Binder variants against Yersinia pestis pyrimidine/purine nucleoside phosphorylase

The target was pyrimidine/purine nucleoside phosphorylase from Yersinia pestis bv. Antiqua.

Target sequence: MLKFNEYFTGKVKSIGFDSDSIGPASVGVMEKGEYTFSTAKAEEMTVITGSLKVLIPGSPDWQTFMPGETFYIPGESEFNLQVAEASSYLCKYLS

Starting binder: SVNKSEEEKRAIRKFAGQLVLRLDEQGPLSEEQKKELREAFKKLLSEMEVDPIKMMEDFYASQLAKGVSAEKLEAEAAEGEQ

Predicted structure:
């Protein structure tokens, strides 16, 4: 059903779920901070509230994504985030 | 967990509803999933050191900048308090 996840001593928390329409996904909230995440599968990340400043693998520059904007992270990778104010996101796991 | 004021608790309920609505737009959710996710979001936000009032204000500002009406946002917020 729902799976609660916690990262970085509770500064990032997410709810894993799977629905027929969205597929396997997590929705989460990040406190202000800087984070490094790793991926197994490729991920589609959509900002819901706030903003995420992201250094995408292979990109020379940081990019800032606002609510409704989507970015992609390749599988088996790491990516860096800078979160200036608490933000929320939807992560879809791609196969 | 952090101690939340009544105003912050109200903002958490409204914000949880907004998050569910945004997920439902990504792909229709069952009524049971929406109910479960709303409760899960309320729990999650209550445990985190975040400012739910500011998060809602920032979200509204971004939606208004995209042309979403204030009336629509208020109607969604009222539904989220349920």
């Amino acid at each position: 059903m729902l799976k609660f996840n916690e990262y970085f001593t509770g500064k990032v928390k997410s709810i894993g779920f799977d629905s027929d329409s969205i597929g396997p996904a997590s929705v989460g909230v990040m406190e202000k901070g800087e984070y490094t995440f790793s991926t197994a599968k490729a991920e589609e990340m959509t900002v819901i509230t706030g903003s995420l400043k992201v250094l995408i693998p292979g990109s020379p520059d940081w990019q800032t994504f606002m609510p409704g904007e989507t970015f992609y992270i390749p599988g088996e990778s790491e990516f860096n985030l800078q979160v200036a104010e608490a933000s929320s996101y939807l992560c879809k796991y791609l196969s | 967990s952090v101690n939340k004021s009544e105003e912050e608790k109200r903002a958490i309920r409204k914000f949880a509803g907004q998050l569910v609505l945004r997920l439902d737009e990504q792909g229709p959710l069952s009524e049971e999933q929406k109910k479960e996710l709303r409760e899960a979001f309320k729990k999650l936000l209550s445990e985190m050191e975040v400012d739910p009032i500011k998060m809602m204000e920032d979200f509204y500002a971004s939606q208004l900048a995209k042309g979403v009406s204030a009336e629509k946002l208020e109607a969604e917020a009222a539904e989220g308090e349920q």

All structures, and every gain, loss or tie in binding, were computed rather than measured.

The first design carried L44R. In the binder's second helix, Leu44 had rested against target Lys13, Ser14, Ile15 and Val29. Introduced into the binder, L44R compromised predicted affinity. The arginine made a salt bridge to target Glu6 and a hydrogen bond to the Asn5 backbone, but left Val29 and lay near Lys13. Repulsion from that lysine may have outweighed the new bonds.

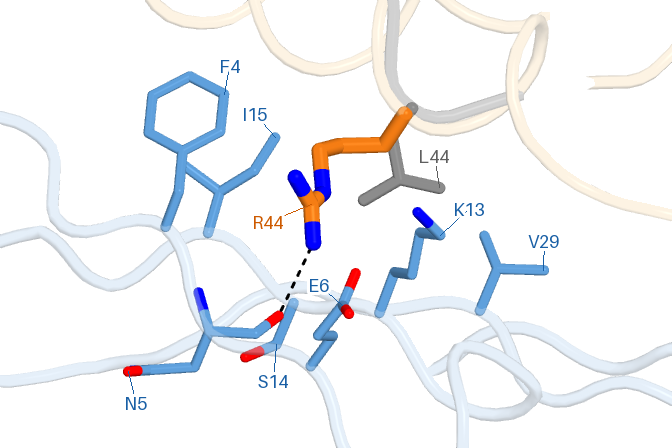
L44R among target Glu6, Lys13, Ile15 and Val29, with the old side chain gray, the new one orange and target residues blue. Only one of the repeated predictions is pictured each time, with dashes for its possible hydrogen bonds; the discussion ignores those that don't recur across predictions.

L44T put a small polar residue on the same target strands. With this change, the binder was predicted to bind as before. Thr44 kept only target Lys13, suggesting that leucine's broader packing was dispensable. The start remained the running best.

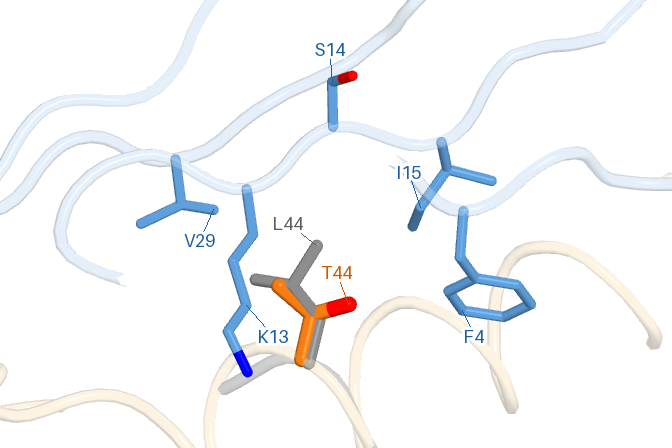
L44T beside target Lys13, Ile15 and Val29.

Next came L23Y+Q26D+L37M+F41I. In the first helix, Leu23 had touched target Phe17, Val27 and Leu90, and Gln26 target Ile22 and Leu90. In the second, Leu37 had met target Leu2, and Phe41 target Ile15 and Val27. The computed effect on binding was slightly unfavorable. Tyr23 traded target Phe17 and Leu90 for Ile48, Asp26 kept only Leu90, and Ile41 grazed Ile15. Met37 reached target Ile15 and Phe17, perhaps partly offsetting the lost packing.

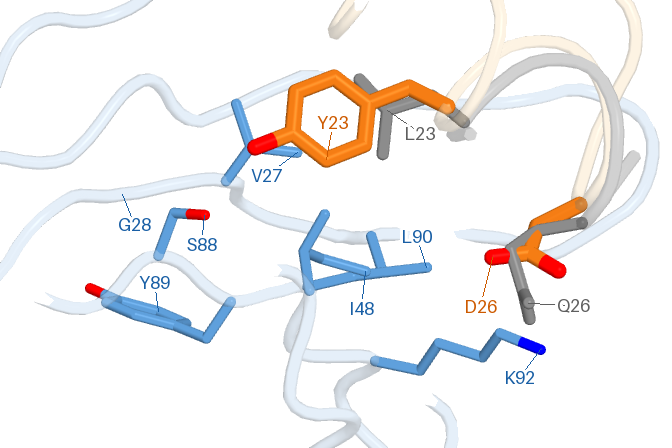
L23Y and Q26D near target Val27, Ile48 and Leu90.

L23M alone replaced the leucine lying on target Phe17, Val27 and Leu90. Basically, it pushed predicted binding downward. Methionine missed Leu90, and binder Gly27 and Pro28 lost their backbone hydrogen bonds to target Ser21. Leucine's branched tip probably fitted this hydrophobic patch better than a flexible chain.

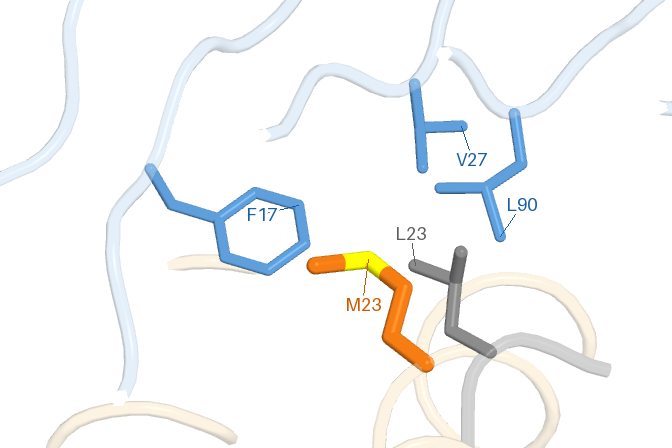
L23M against target Phe17, Val27 and Leu90.

E49G changed a binder loop residue whose backbone hydrogen-bonded to target Glu31. Once it was introduced, modelled affinity was conserved. Glycine made the same bond, which apparently needed no side chain.

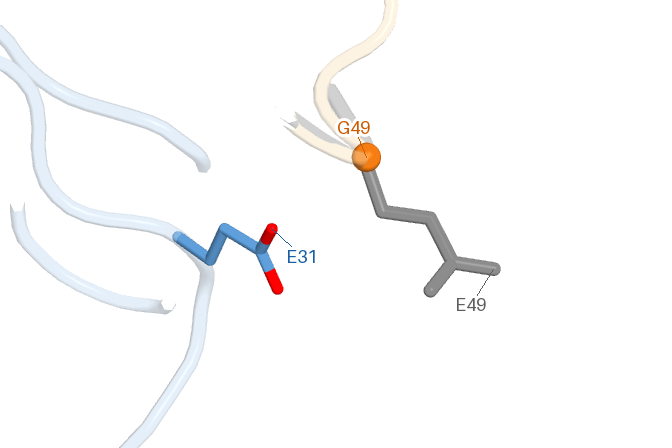
E49G beside target Glu31.

L23I+Q26Y+M55L+K66I altered both binder residues on target Leu90, plus two in the third helix: Met55, on target Ala86 and Ser87, and Lys66, hydrogen-bonded to the target Pro67 backbone. The binder was now expected to bind less readily. Tyr26 added target Thr46, but Ile23 lost Leu90, Leu55 lost Ser87 and Ile66 had no lasting partner. No cause was isolated, though all three replacements of binder Leu23 had given up target Leu90.

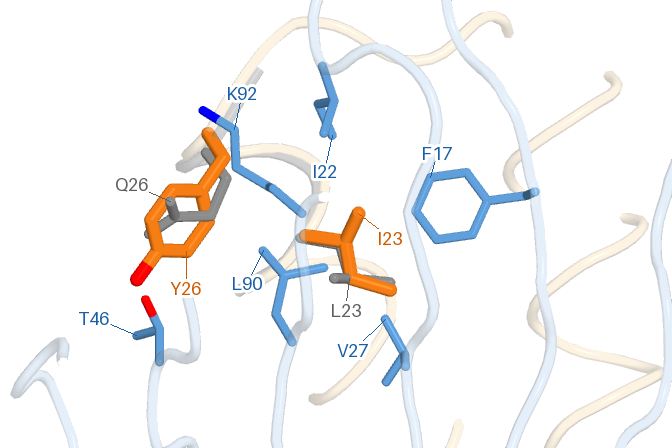
L23I and Q26Y with target Phe17, Ile22, Val27, Thr46 and Leu90.

F41L removed the aromatic ring lying against target Ile15 and Val27. Its predicted effect on binding was entered as slightly favorable. Leucine kept both partners, so the contacts did not explain the gain, though a smaller aliphatic group may have fitted them more easily. F41L was carried forward as the running best.

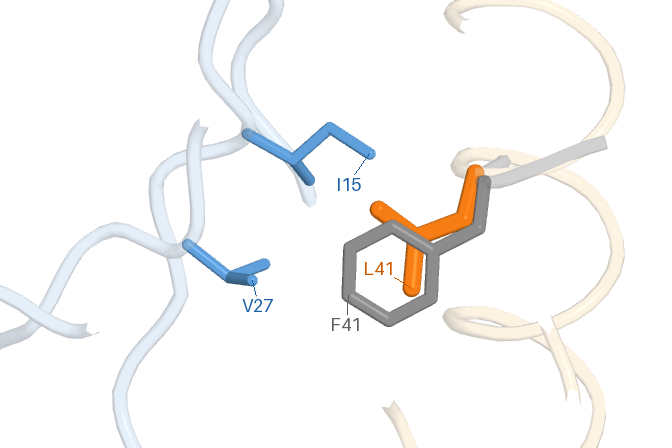
F41L against target Ile15 and Val27.

F15H+Q26V+E36I+A40M spanned the first two helices. Binder Phe15 had touched target Thr49, Gln26 target Leu90, and Ala40 target Phe4 and Ile15, while Glu36 brushed target Leu2. Together the changes pushed computed binding far downward. The binder could not be placed reliably, so new contacts were unreadable. Crowding at position 40 was one possible cause.

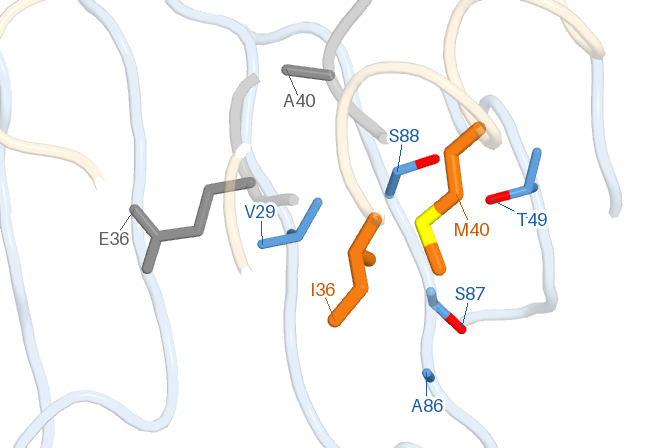
A40M and E36I near target Val29, Thr49 and Ala86, with the old binder laid onto the new pose.

F59L shrank a third-helix residue that lay on target Thr49. In the running best, it gave about the same predicted affinity. Leucine still reached Thr49, so the ring seemed unnecessary. The running best stayed as it was.

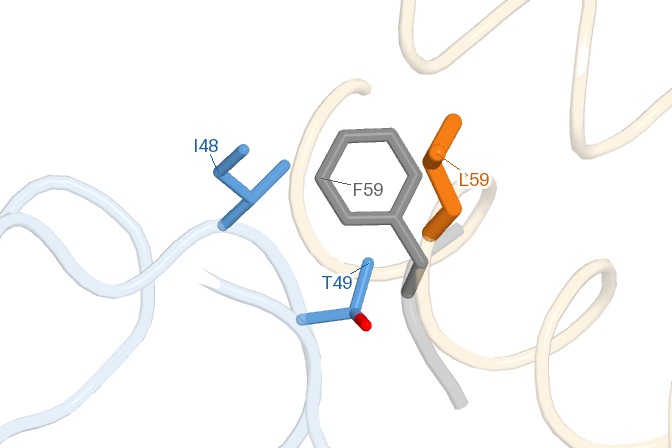
F59L beside target Ile48 and Thr49.

Q26G removed a side chain resting on target Leu90. The binder was modelled to engage the target as before. Gly26 had no stable contact, implying that glutamine's packing had added little.

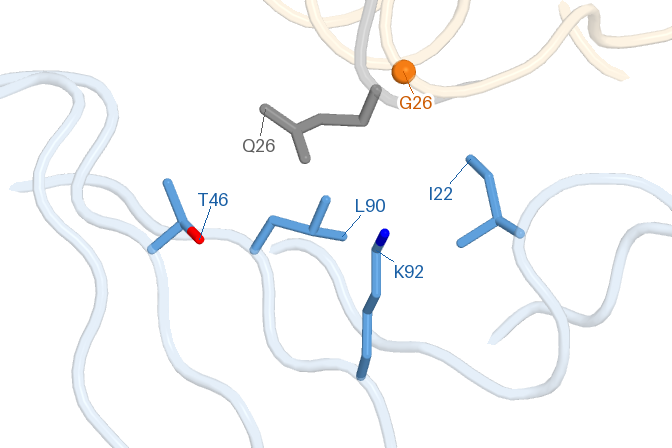
Q26G near target Ile22 and Leu90.

P28L+A40W+E49R+K66L replaced the alanine facing target Phe4 and Ile15, along with binder Pro28, Glu49 and Lys66, hydrogen-bond partners of target Ser21, Glu31 and Pro67 respectively. The predicted effect was strongly unfavorable. Trp40 and Arg49 kept their partners, Leu28 bonded to target Ser19 instead, and Leu66 lost its bond. Binder Leu23 also came off target Phe17 and Val27. The bulky tryptophan may have wedged the helices out of position, though it was not tested alone.

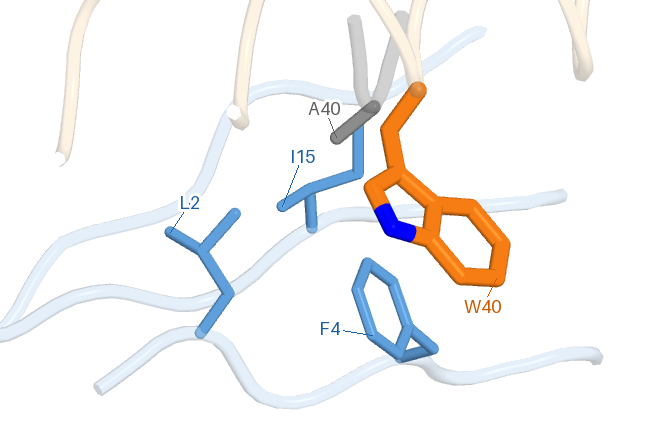
A40W with target Leu2, Phe4 and Ile15.

In K4Y+L19T+F59L+K66R, binder Lys4 had been in a loop with no regular partner, while Leu19 had touched target Ile48, Phe59 target Thr49, and Lys66 the target Pro67 backbone. Overall, the set pushed predicted binding upward. Leu59 stayed on target Thr49, Thr19 only skimmed target Val27, and neither Tyr4 nor Arg66 held a contact. These contacts did not explain the gain, and no single change could be credited. All four joined F41L in the running best.

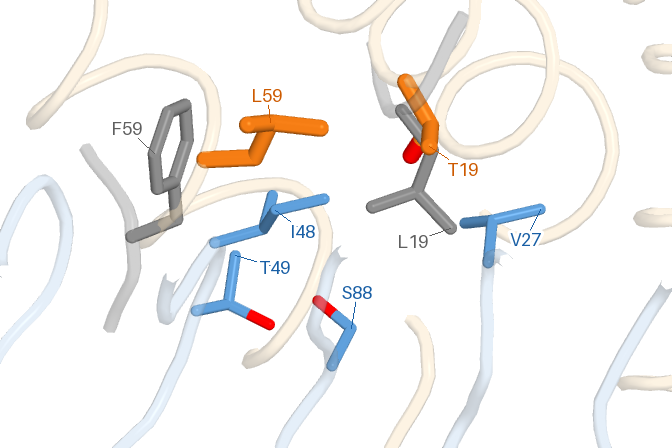
F59L and L19T near target Val27, Ile48 and Thr49.

L44V shortened the leucine on target Lys13, Ser14, Ile15 and Val29. Its introduction left computed affinity about the same. Valine touched target Phe4, Lys13 and Ile15. As with threonine, a smaller uncharged residue seemed sufficient.

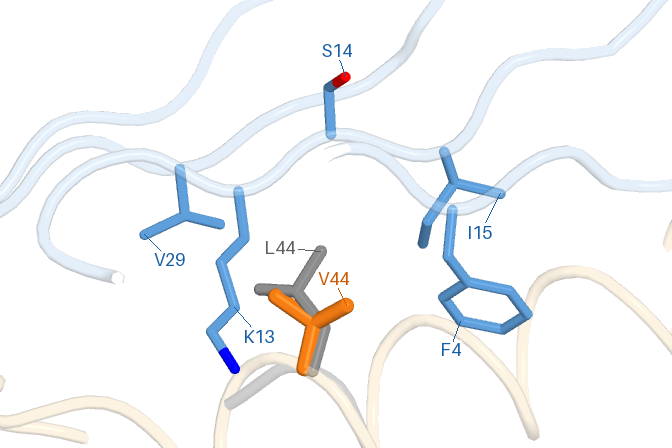
L44V among target Phe4, Lys13, Ile15 and Val29.

P28G+Q33L+L59F+V68G followed. Binder Pro28 had bonded to target Ser21, Gln33 had bonded to the target Asp18 backbone and touched Ser19, Leu59 had met target Thr49, and Val68 had no persistent contact. The binder was predicted to bind less readily. Leu33 found target Phe17 and Phe59 added Ile48, but Gly28 scarcely reached Ser21. Swapping rigid proline for glycine may have loosened that loop, although the design did not isolate this.

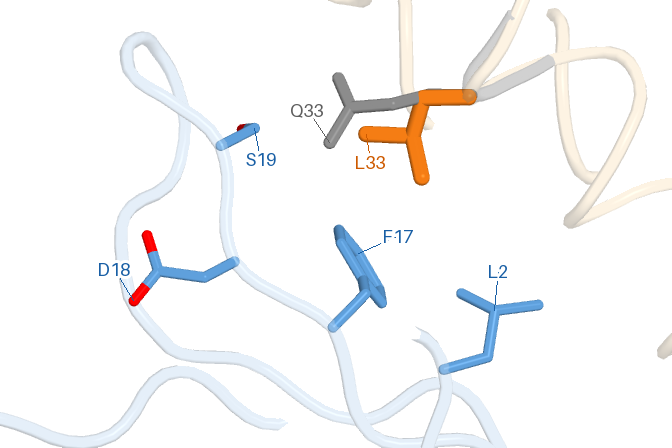
Q33L, one of the combined changes, near target Phe17, Asp18 and Ser19.

Q33L alone replaced the second-helix glutamine at target Asp18 and Ser19. Its computed effect was essentially null. Leu33 settled against target Phe17, and binder Leu29 reached target Ile22, so hydrophobic packing plausibly made up for the lost hydrogen bond. The preceding loss therefore probably involved the other changes.

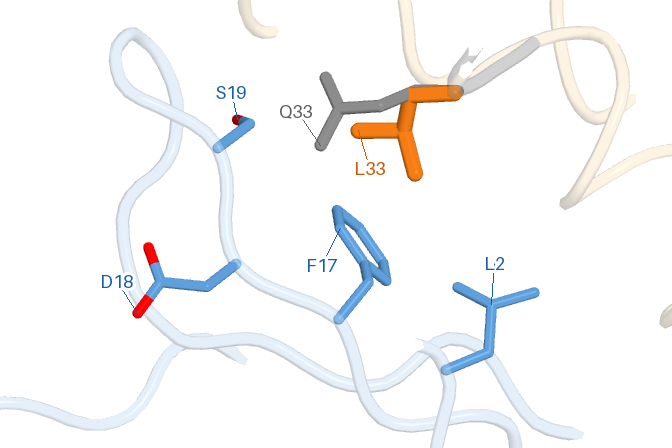
Q33L with target Leu2, Phe17, Asp18 and Ser19.

G27F added a ring to the loop residue whose backbone bonded to target Ser21. Basically, predicted binding did not move. Phe27 covered target Phe17, Ser19, Ile22 and Leu90, but the loop's bonds to Ser21 disappeared, suggesting an even trade.

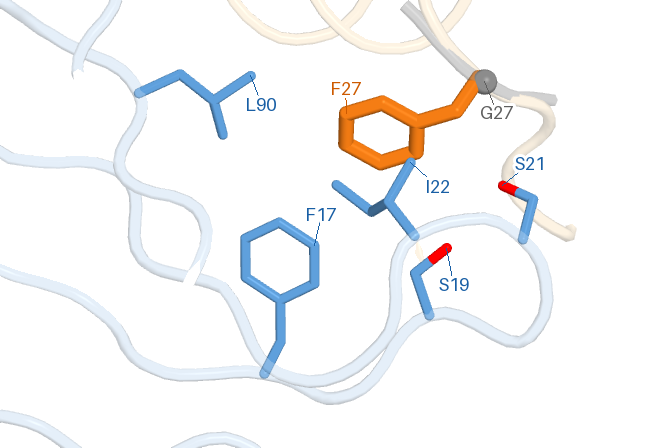
G27F among target Phe17, Ser21, Ile22 and Leu90.

E76A changed a fourth-helix glutamate that had no sustained contact with the target. Introduced into the binder, it improved predicted affinity. Alanine made no lasting contact either, so the interface offered no explanation. Its strong helix preference or the removal of a negative charge might have helped. The change was kept.

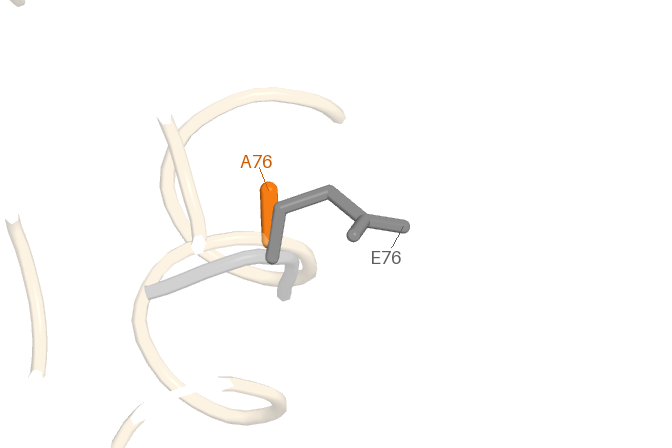
E76A, with no target residue close enough to draw.

The overall best was K4Y+L19T+F41L+F59L+K66R+E76A, predicted to bind far better than the start, with a confidently modelled interface.

Final binder: SVNYSEEEKRAIRKFAGQTVLRLDEQGPLSEEQKKELREALKKLLSEMEVDPIKMMEDLYASQLARGVSAEKLEAAAAEGEQ

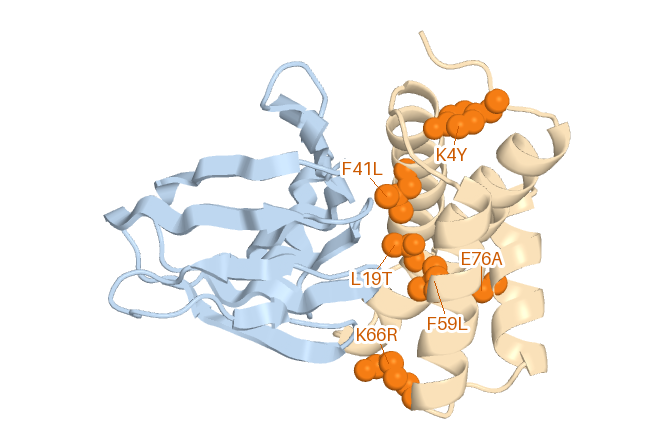
The whole final complex, with the target pale blue, the binder pale orange and side chains that differ from the start as orange spheres.

Taken together, the predictions favored moderately sized hydrophobic side chains laid across the target's strands. Binder position 23 preferred leucine, spanning target Phe17, Val27 and Leu90. Leucine also suited position 41, on target Ile15 and Val27, and sufficed at 59, on target Thr49. Position 44 accepted leucine, valine or threonine, and alanine remained the safest choice at 40, against target Phe4 and Ile15. Around this core, the best model kept backbone hydrogen bonds to target Ser21 and Glu31, and a salt bridge from binder Glu47 to target Lys13. Away from the interface, alanine was favored over glutamate at 76.

The predictions argued against replacing binder Leu23 or placing arginine at 44, beside target Lys13. Less certainly, since they appeared only in combinations, bulky residues at binder position 40 and replacements of binder Pro28 also looked best avoided.